# Side-chain replacements in a minibinder against an aspartyl protease from Bacilli

## Sequences and binding site

Target, an aspartyl protease from Bacilli (possibly a single domain of it): MQLIFENGLLLSTIEICYKGKRKCLNRVAIDSGSSHSFIDIDSVQDLGVAFENGDPIVRHFGIGGSEYSFSKILDYVKIGEKTFHKVPVDFGPLREWDIHGLIGLDILKSGEFLLDLKHLKLITMDERKLA

Starting design, a minibinder of 72 residues: GPPRQVFRFKSAQELLAFLREIIGEVAAEGADVRGLRRLLREVAADPENVAKFYALVQEVRNVRRAYARANQ

Folding the sequences together gives this model.
């Protein structure tokens, strides 16, 4: 999958599905420094993603104090040729970062991805073996 | 990366207690929490309105950030 390098970020486009509704999200950063994946809540309001009774609240510690998100299970996340089903993702505001999401180690490790920084590509182990 | 904590609630009462504790932390930091306490009363009066629960959580973030900017 081709990535875009912009302002120190490796940006991707992914497809997500929530309750049968699909959306392509651009400006999703590859973030091996995050343990868990995160999506900007404002970018997915049209899919009906909202906090509901029973959703976990997640506290993130960062610069400027604690920040809060909620966790939802997406039907799937598609990254390049790989699809991940029933994926728990944190949702909250990312507007100040000018990104629509973060792909963390929860997905990057599970998908066994390789990051090719020379060609700005996210590659699966299957793609590497066919080379 | 920063620590990540997950809070699971079995009832609206547990969620309200959590929100009350968060507001208390923000007050102890020195921020004006009068608006947050008004929102908490609205949430408590209509506990089936889950959108108000999230709106309060986001407003805690906004109040805390505004206080940090004013003091840095």
């Amino acid at each position: 999958m081709q990535l875009i390098f912009e302002n120190g970020l490796l940006l991707s486009t992914i497809e997500i599905c929530y309750k049968g509704k699909r959306k392509c999200l651009n400006r999703v950063a590859i973030d091996s420094g995050s343990s868990h994946s995160f999506i900007d809540i404002d970018s997915v309001q049209d899919l009906g993603v909202a906090f509901e009774n029973g959703d976990p609240i997640v506290r993130h510690f960062g610069i400027g104090g604690s920040e809060y998100s909620f966790s939802k299970i997406l039907d799937y996340v598609k990254i390049g040729e790989k699809t991940f089903h029933k994926v728990p993702v944190d949702f909250g505001p990312l507007r100040e970062w000018d990104i629509h999401g973060l792909i963390g180690l929860d997905i990057l490790k599970s998908g066994e991805f390789l990051l090719d920084l020379k060609h700005l590509k996210l590659i699966t182990m299957d793609e590497r073996k066919l080379a | 990366g920063p620590p990540r904590q997950v809070f699971r609630f079995k009832s609206a009462q547990e969620l309200l207690a959590f929100l009350r504790e968060i507001i208390g932390e923000v007050a102890a930091e020195g921020a004006d929490v009068r608006g947050l306490r008004r929102l908490l009363r609205e949430v408590a009066a209509d506990p089936e309105n889950v959108a108000k629960f999230y709106a309060l959580v986001q407003e805690v973030r906004n109040v805390r950030r505004a206080y940090a900017r004013a003091n840095q």

The site comprises target strands around I57–H60, S66–F70 and D90, together with loops that carry H36 and F51–N53. In the starting design, binder Q5 and F7 pair through their backbones with target R59 and I57, while binder helices 1 and 3 cover the nonpolar side chains of target F51, I57, Y68 and F70. All structures and outcomes here are computed predictions, and none is a laboratory measurement. Each mutant is made from the best design so far and compared with it.

## R61N

The modeled complex suggests that R61N greatly tightens binding relative to the starting design. Binder R61, in helix 3, forms salt bridges with target E67 and E96 and rests against target P93. Asparagine gives these up, lying against target E67 and hydrogen bonding to the backbone of target Y68. Binder P3 and Q5 lose contacts with target F61. A short amide that meets the target backbone probably suits this spot better than a long, flexible cation. R61N is carried forward.

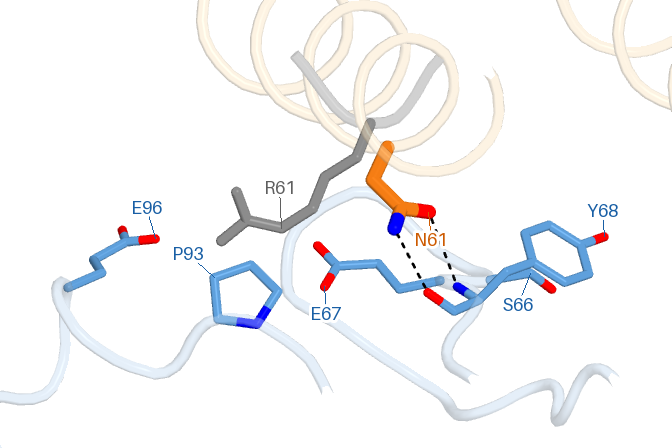
R61N with target S66, E67, Y68, P93 and E96; in all close-ups the old side chain is gray, the new one orange and the target residues blue. Here and below, any dashes link polar atoms that lie close in one sampled model; the text counts only contacts that most of the models share.

## Y54V

For Y54V, predicted affinity is greatly diminished. Binder Y54, in helix 3, lies against target F51 and F70, whereas valine reaches only F51. Binder P2 also loses contact with target F61. In this background, the small branched side chain appears to leave the aromatic patch too poorly covered. Tyrosine is kept.

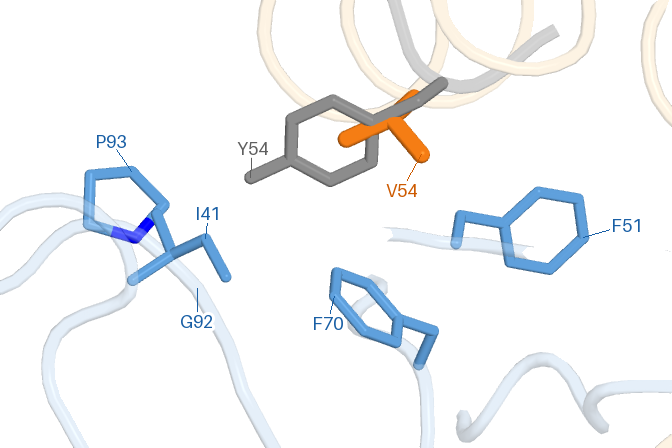
Y54V with target I41, F51, F70, G92 and P93.

## N61Y

With N61Y introduced, the computed affinity falls sharply. Tyrosine contacts target S66, E67 and R95 and hydrogen bonds to E67, but the bond to the target Y68 backbone disappears. Binder E25 and Q58 gain polar contacts with target R59 and R95, respectively, and binder R65 loses its salt bridge with target E67. The new contacts apparently cannot make up for the close fit of asparagine, which stays.

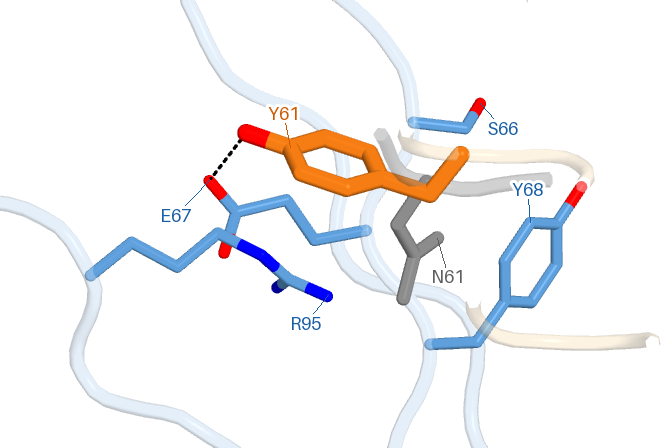
N61Y beside target S66, E67, Y68 and R95.

## N61V

Following N61V, predicted binding is reduced. Valine touches target Y68, but its side chain cannot hydrogen bond to that residue's backbone. Binder Y54 now makes such a bond, and binder Q5 and E25 gain contacts with target F61 and R59, without restoring the modeled affinity. This suggests that position 61 benefits from polarity as well as compactness. N61 is retained.

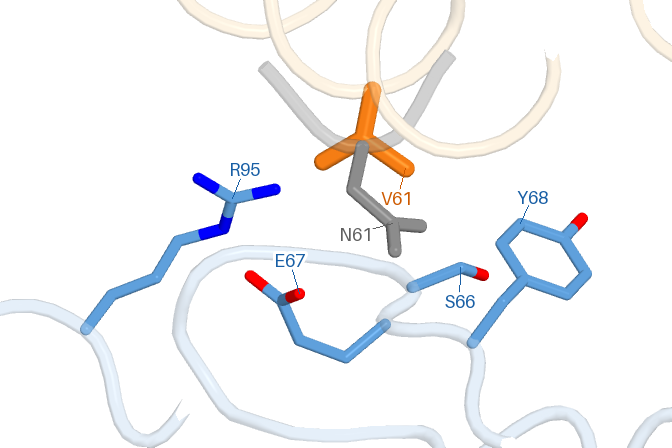
N61V beside target S66, E67, Y68 and R95.

## R69E

Swapping in R69E is expected to leave binding about as strong as before. Binder R69, near the end of helix 3, forms a salt bridge with target E96, while glutamate makes no lasting contact with the target. Tolerance of a charge reversal implies that this bridge contributes little, as is common for ion pairs exposed to water. The replacement is not adopted.

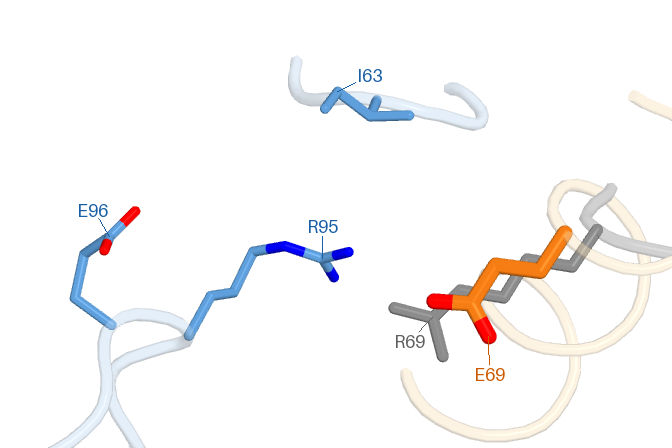
R69E with target I63, R95 and E96.

## R64V

In models of the complex, the R64V mutant binds about as favorably as the best design so far. Binder R64, in helix 3, only grazes target G64, S66 and Y68, and valine is similarly marginal beside target G64, G65 and S66. Binder R65 loses a salt bridge with target E96 at no evident cost. Position 64 seems to bear little load here, and arginine remains.

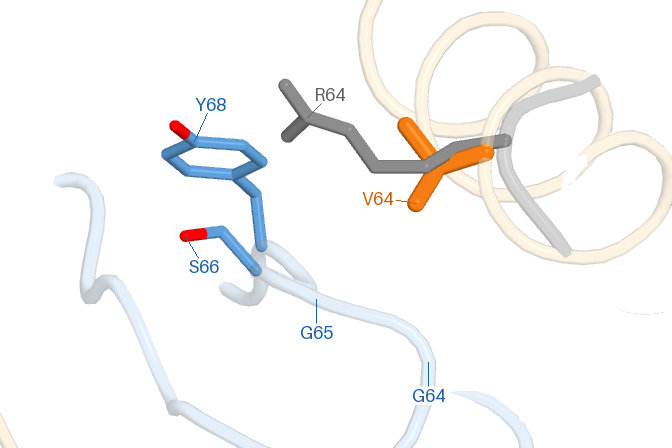
R64V near target G64, G65, S66 and Y68.

## R4G

Modeling suggests that R4G greatly loosens binding. Binder R4, in the loop before strand 1, lies across target H36, V58 and H60, with a hydrogen bond to H36 and a salt bridge to target D90. Glycine only brushes this surface, and contacts elsewhere are both gained and lost. Removing the side chain probably empties a useful site and may also make the loop more flexible. The mutant is set aside.

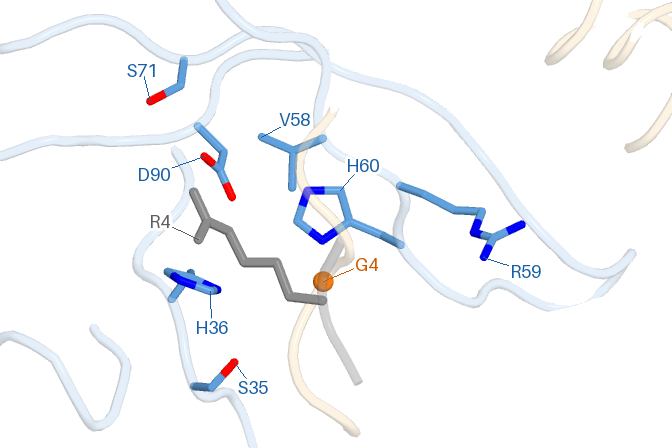
R4G with target H36, V58, H60, D90 and their neighbors.

## F18M

For F18M, computed affinity is far below that of the best design so far. Binder F18, in helix 1, spans target I57 and Y68. Methionine keeps the contact with I57 but loses Y68. Hydrophobicity alone thus seems insufficient, perhaps because a flexible chain cannot substitute for a flat, rigid ring against the target tyrosine. F18 is kept.

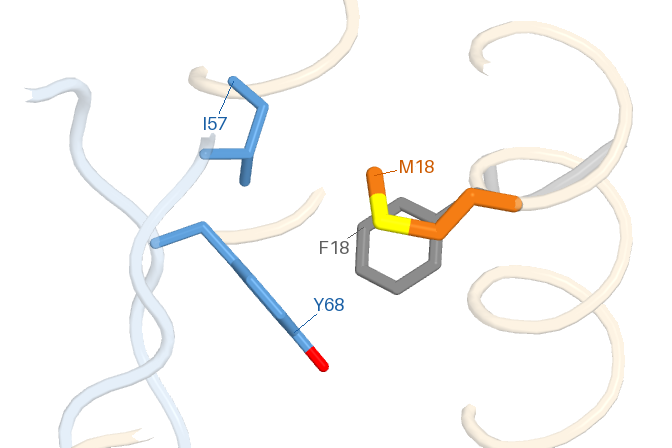
F18M against target I57 and Y68.

## R4N

With R4N in place, predicted affinity falls. Asparagine preserves the packing against target H36, V58 and H60 and hydrogen bonds to both histidines, but the salt bridge with target D90 is gone. The retained contacts may explain why the penalty is milder than with glycine, and the shorter reach why there is one at all. R4N is not carried forward.

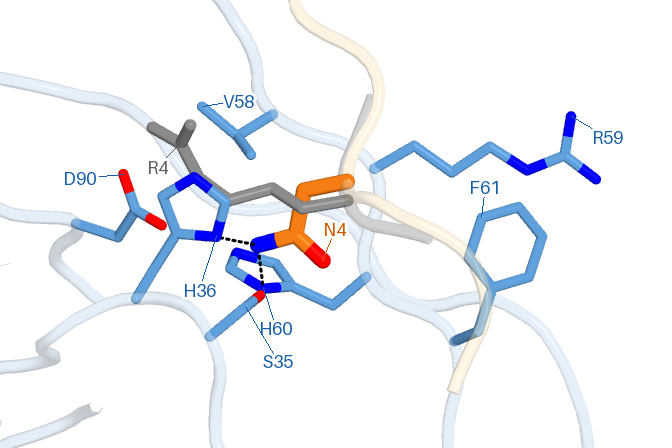
R4N with target H36, V58, H60, D90 and their neighbors.

## F18V

Following F18V, modeled binding is strongly reduced. Valine holds no stable contact with the target, abandoning both target I57 and Y68. Gains by binder P3, F7 and E25 do not compensate, and binder Q5 loses its packing against target R59. Together with the methionine result, this points to a need for a side chain that covers both target residues. Phenylalanine stays.

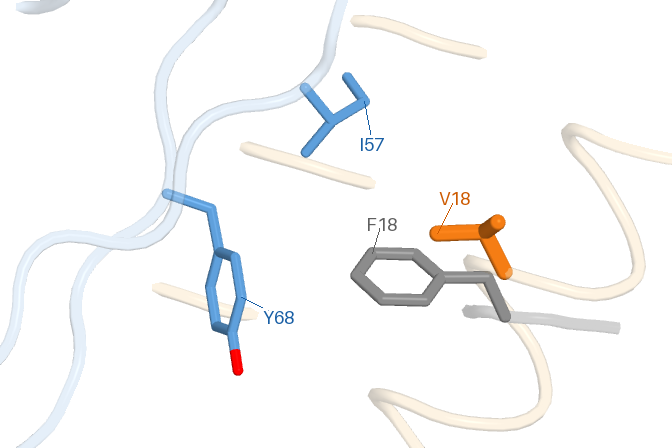
F18V with target I57 and Y68.

## R69L

Swapping in R69L is predicted to give an about equally good binder. Leucine forgoes the salt bridge with target E96 and only skims target I63. As with glutamate, the identity of this side chain appears to matter little, and the design keeps R69.

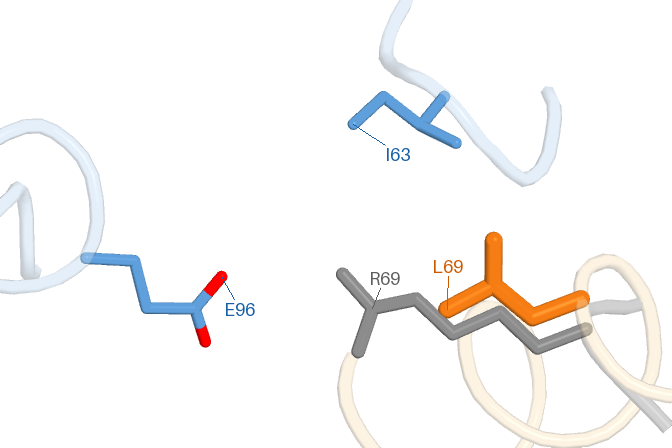
R69L near target I63 and E96.

## R4Y

In the computed complex, the R4Y mutant binds more favorably than the best design so far. Tyrosine lies against target H36, V58 and D90, and a hydrogen bond to D90 takes the place of the salt bridge. Nearby, binder P3 gains a backbone hydrogen bond to target R59 and binder V6 meets target V58. Binder R65 also reaches target I63. A broad ring with a polar tip plausibly fills this site well, with no need for a positive charge. R4Y is carried forward alongside R61N.

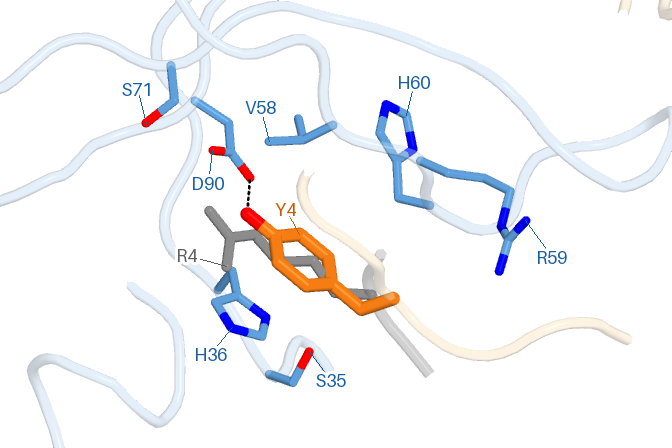
R4Y with target H36, V58, R59, H60, D90 and their neighbors.

## Q5R

The model suggests that Q5R does not appreciably change binding. Both residues pair with the backbone of target R59 from binder strand 1 and lie along that residue. Arginine loses glutamine's additional hydrogen bond and brings a like charge close to R59, while binder P2 leaves target F61. The preserved backbone pairing is probably what matters most here. Q5 remains.

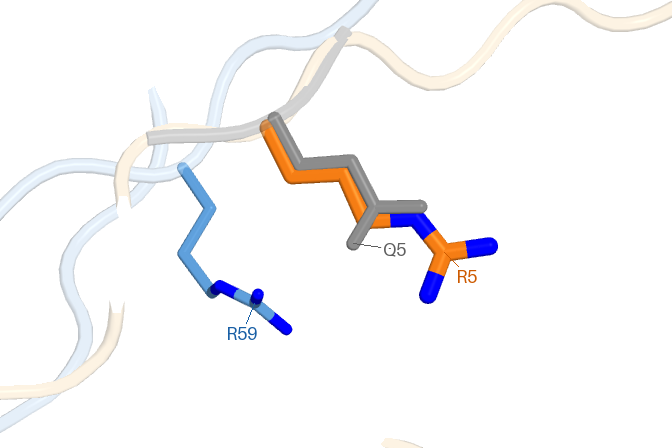
Q5R alongside target R59.

## Y54F

For Y54F, predicted affinity is essentially retained. Phenylalanine keeps the contacts with target F51 and F70 and adds target I57 and S69, and binder E25 gains a hydrogen bond to target Y68. The tyrosine hydroxyl therefore appears dispensable, but its removal brings no clear benefit and Y54 stays.

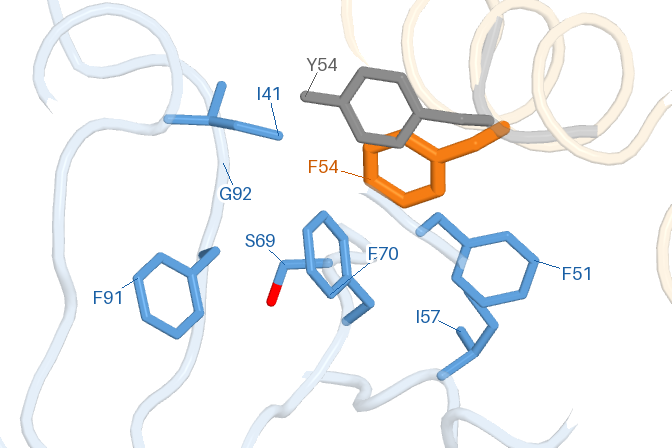
Y54F with target F51, I57, S69, F70 and their neighbors.

## L15R

With L15R introduced, computed affinity rises. Binder L15, in helix 1, touches target F51, whereas arginine hydrogen bonds to target N53 in the same loop. Binder E25, V50 and F53 gain contacts with target Y68, N53 and I57, respectively, while binder P2, V6 and Q58 lose theirs with target F61, V58 and P93. A long hydrogen-bond donor may suit this polar rim of the hydrophobic patch, although the surrounding shifts could also contribute. L15R joins R4Y and R61N.

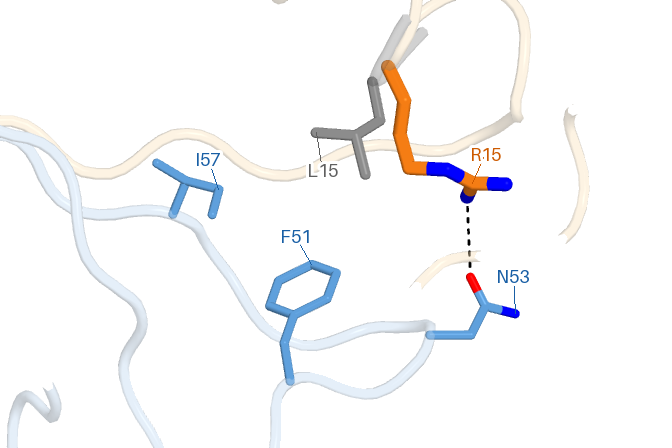
L15R with target F51, N53 and I57.

## Y4N

Following Y4N, predicted binding is reduced. Asparagine hydrogen bonds to target H36 and D90 and touches target H36, V58 and H60, but lacks tyrosine's packing against D90. Binder P2 regains target F61. Because asparagine falls short even with a bond to D90, the size of the side chain seems to count as well as its polar contacts. Y4 is kept.

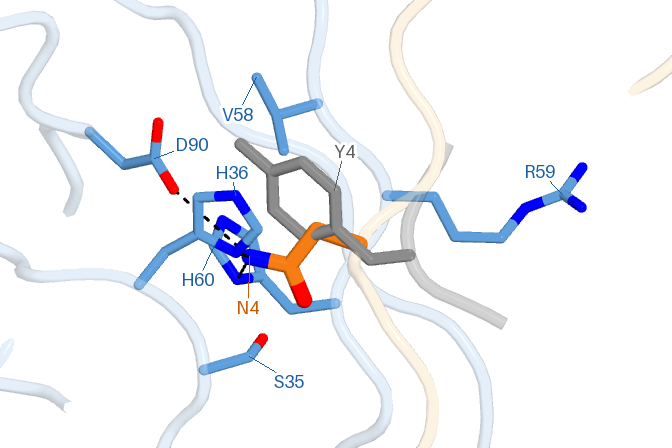
Y4N with target H36, V58, H60, D90 and their neighbors.

## Y54V, repeated

Swapping Y54V into the present design is expected to leave binding about the same. Tyrosine now contacts target F51, I57, S69 and F70, and valine again reaches only F51. Binder P2 gains a contact with target F61. The local contacts do not explain why the earlier large penalty is absent. R4Y and L15R, adopted in between, may make the interface less dependent on this ring, but neither is tested alone for that effect. Y54 is retained.

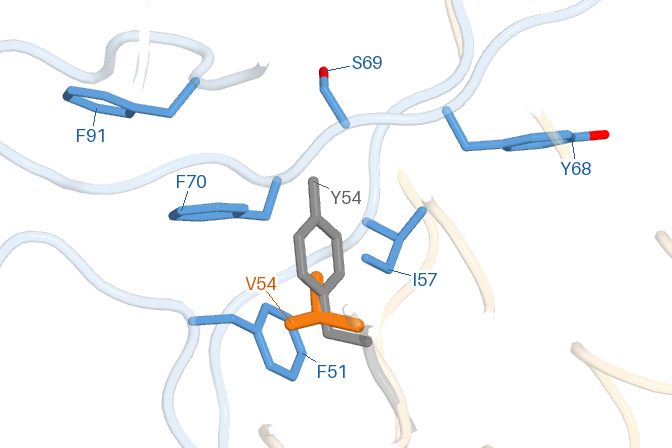
Y54V with target F51, I57, Y68, S69, F70 and F91.

## R69E, repeated

In models of the present complex, the R69E mutant binds about as favorably as the best design so far. Binder R69 here rests against target I63. Glutamate gives up that contact and sits near the like-charged target E96, while binder R65 approaches the like-charged target R95. Neither pairing has an evident cost, consistent with a peripheral role for this end of helix 3. The replacement is not adopted.

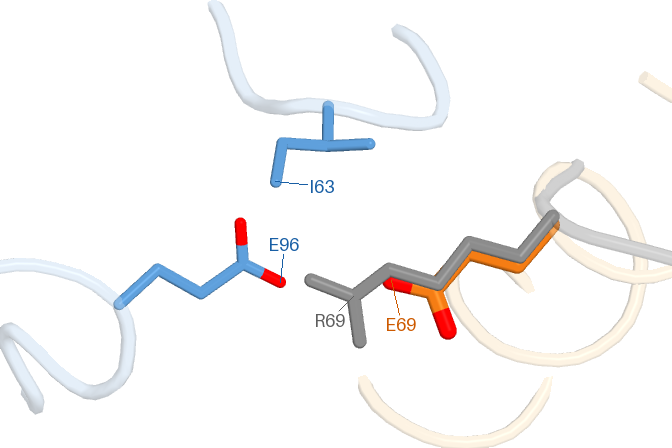
R69E near target I63 and E96.

## Final design and preferences of the target

The best design overall carries R4Y, L15R and R61N. It is predicted to bind far better than the starting design, and its interface is modeled with confidence.

Final sequence: GPPYQVFRFKSAQERLAFLREIIGEVAAEGADVRGLRRLLREVAADPENVAKFYALVQEVNNVRRAYARANQ

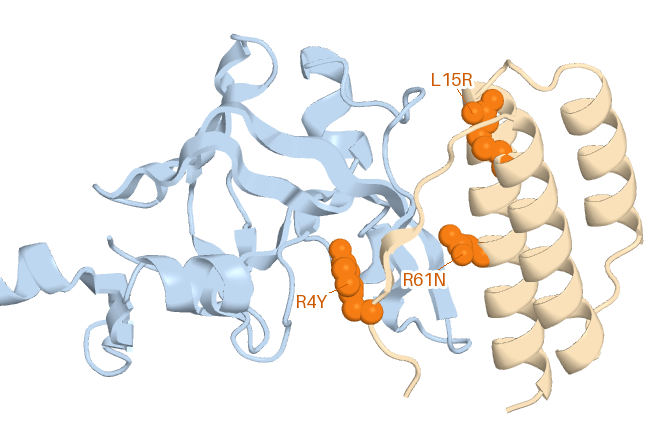
The whole final complex, with the target in pale blue, the binder in pale orange and the side chains changed by R4Y, L15R and R61N as orange spheres.

The predictions favor a binder that pairs a short strand with target I57 and R59 and covers target F51, I57, Y68 and F70 with nonpolar side chains. At binder position 18 they favor phenylalanine spanning target I57 and Y68, and strongly disfavor methionine and valine. At binder position 54, tyrosine or phenylalanine is the safer choice, since valine is tolerated in one background and very costly in another. Binder F7, F9, I22, V50, F53 and V57 complete this modeled surface, although none is varied.

Around that core, the predictions favor well-placed hydrogen bonds. Binder position 61 does best with asparagine, which reaches the backbone of target Y68, and does worse with valine and far worse with bulky arginine or tyrosine. Binder position 4 prefers a large side chain with a polar tip across target H36, V58 and D90, with tyrosine ahead of arginine, and with asparagine and especially glycine to be avoided. At binder position 15, arginine directed toward target N53 is preferred to leucine. Binder positions 5, 64 and 69 tolerate the replacements tried. Overall, the predictions reward close fit at this site more than the pairing of opposite charges.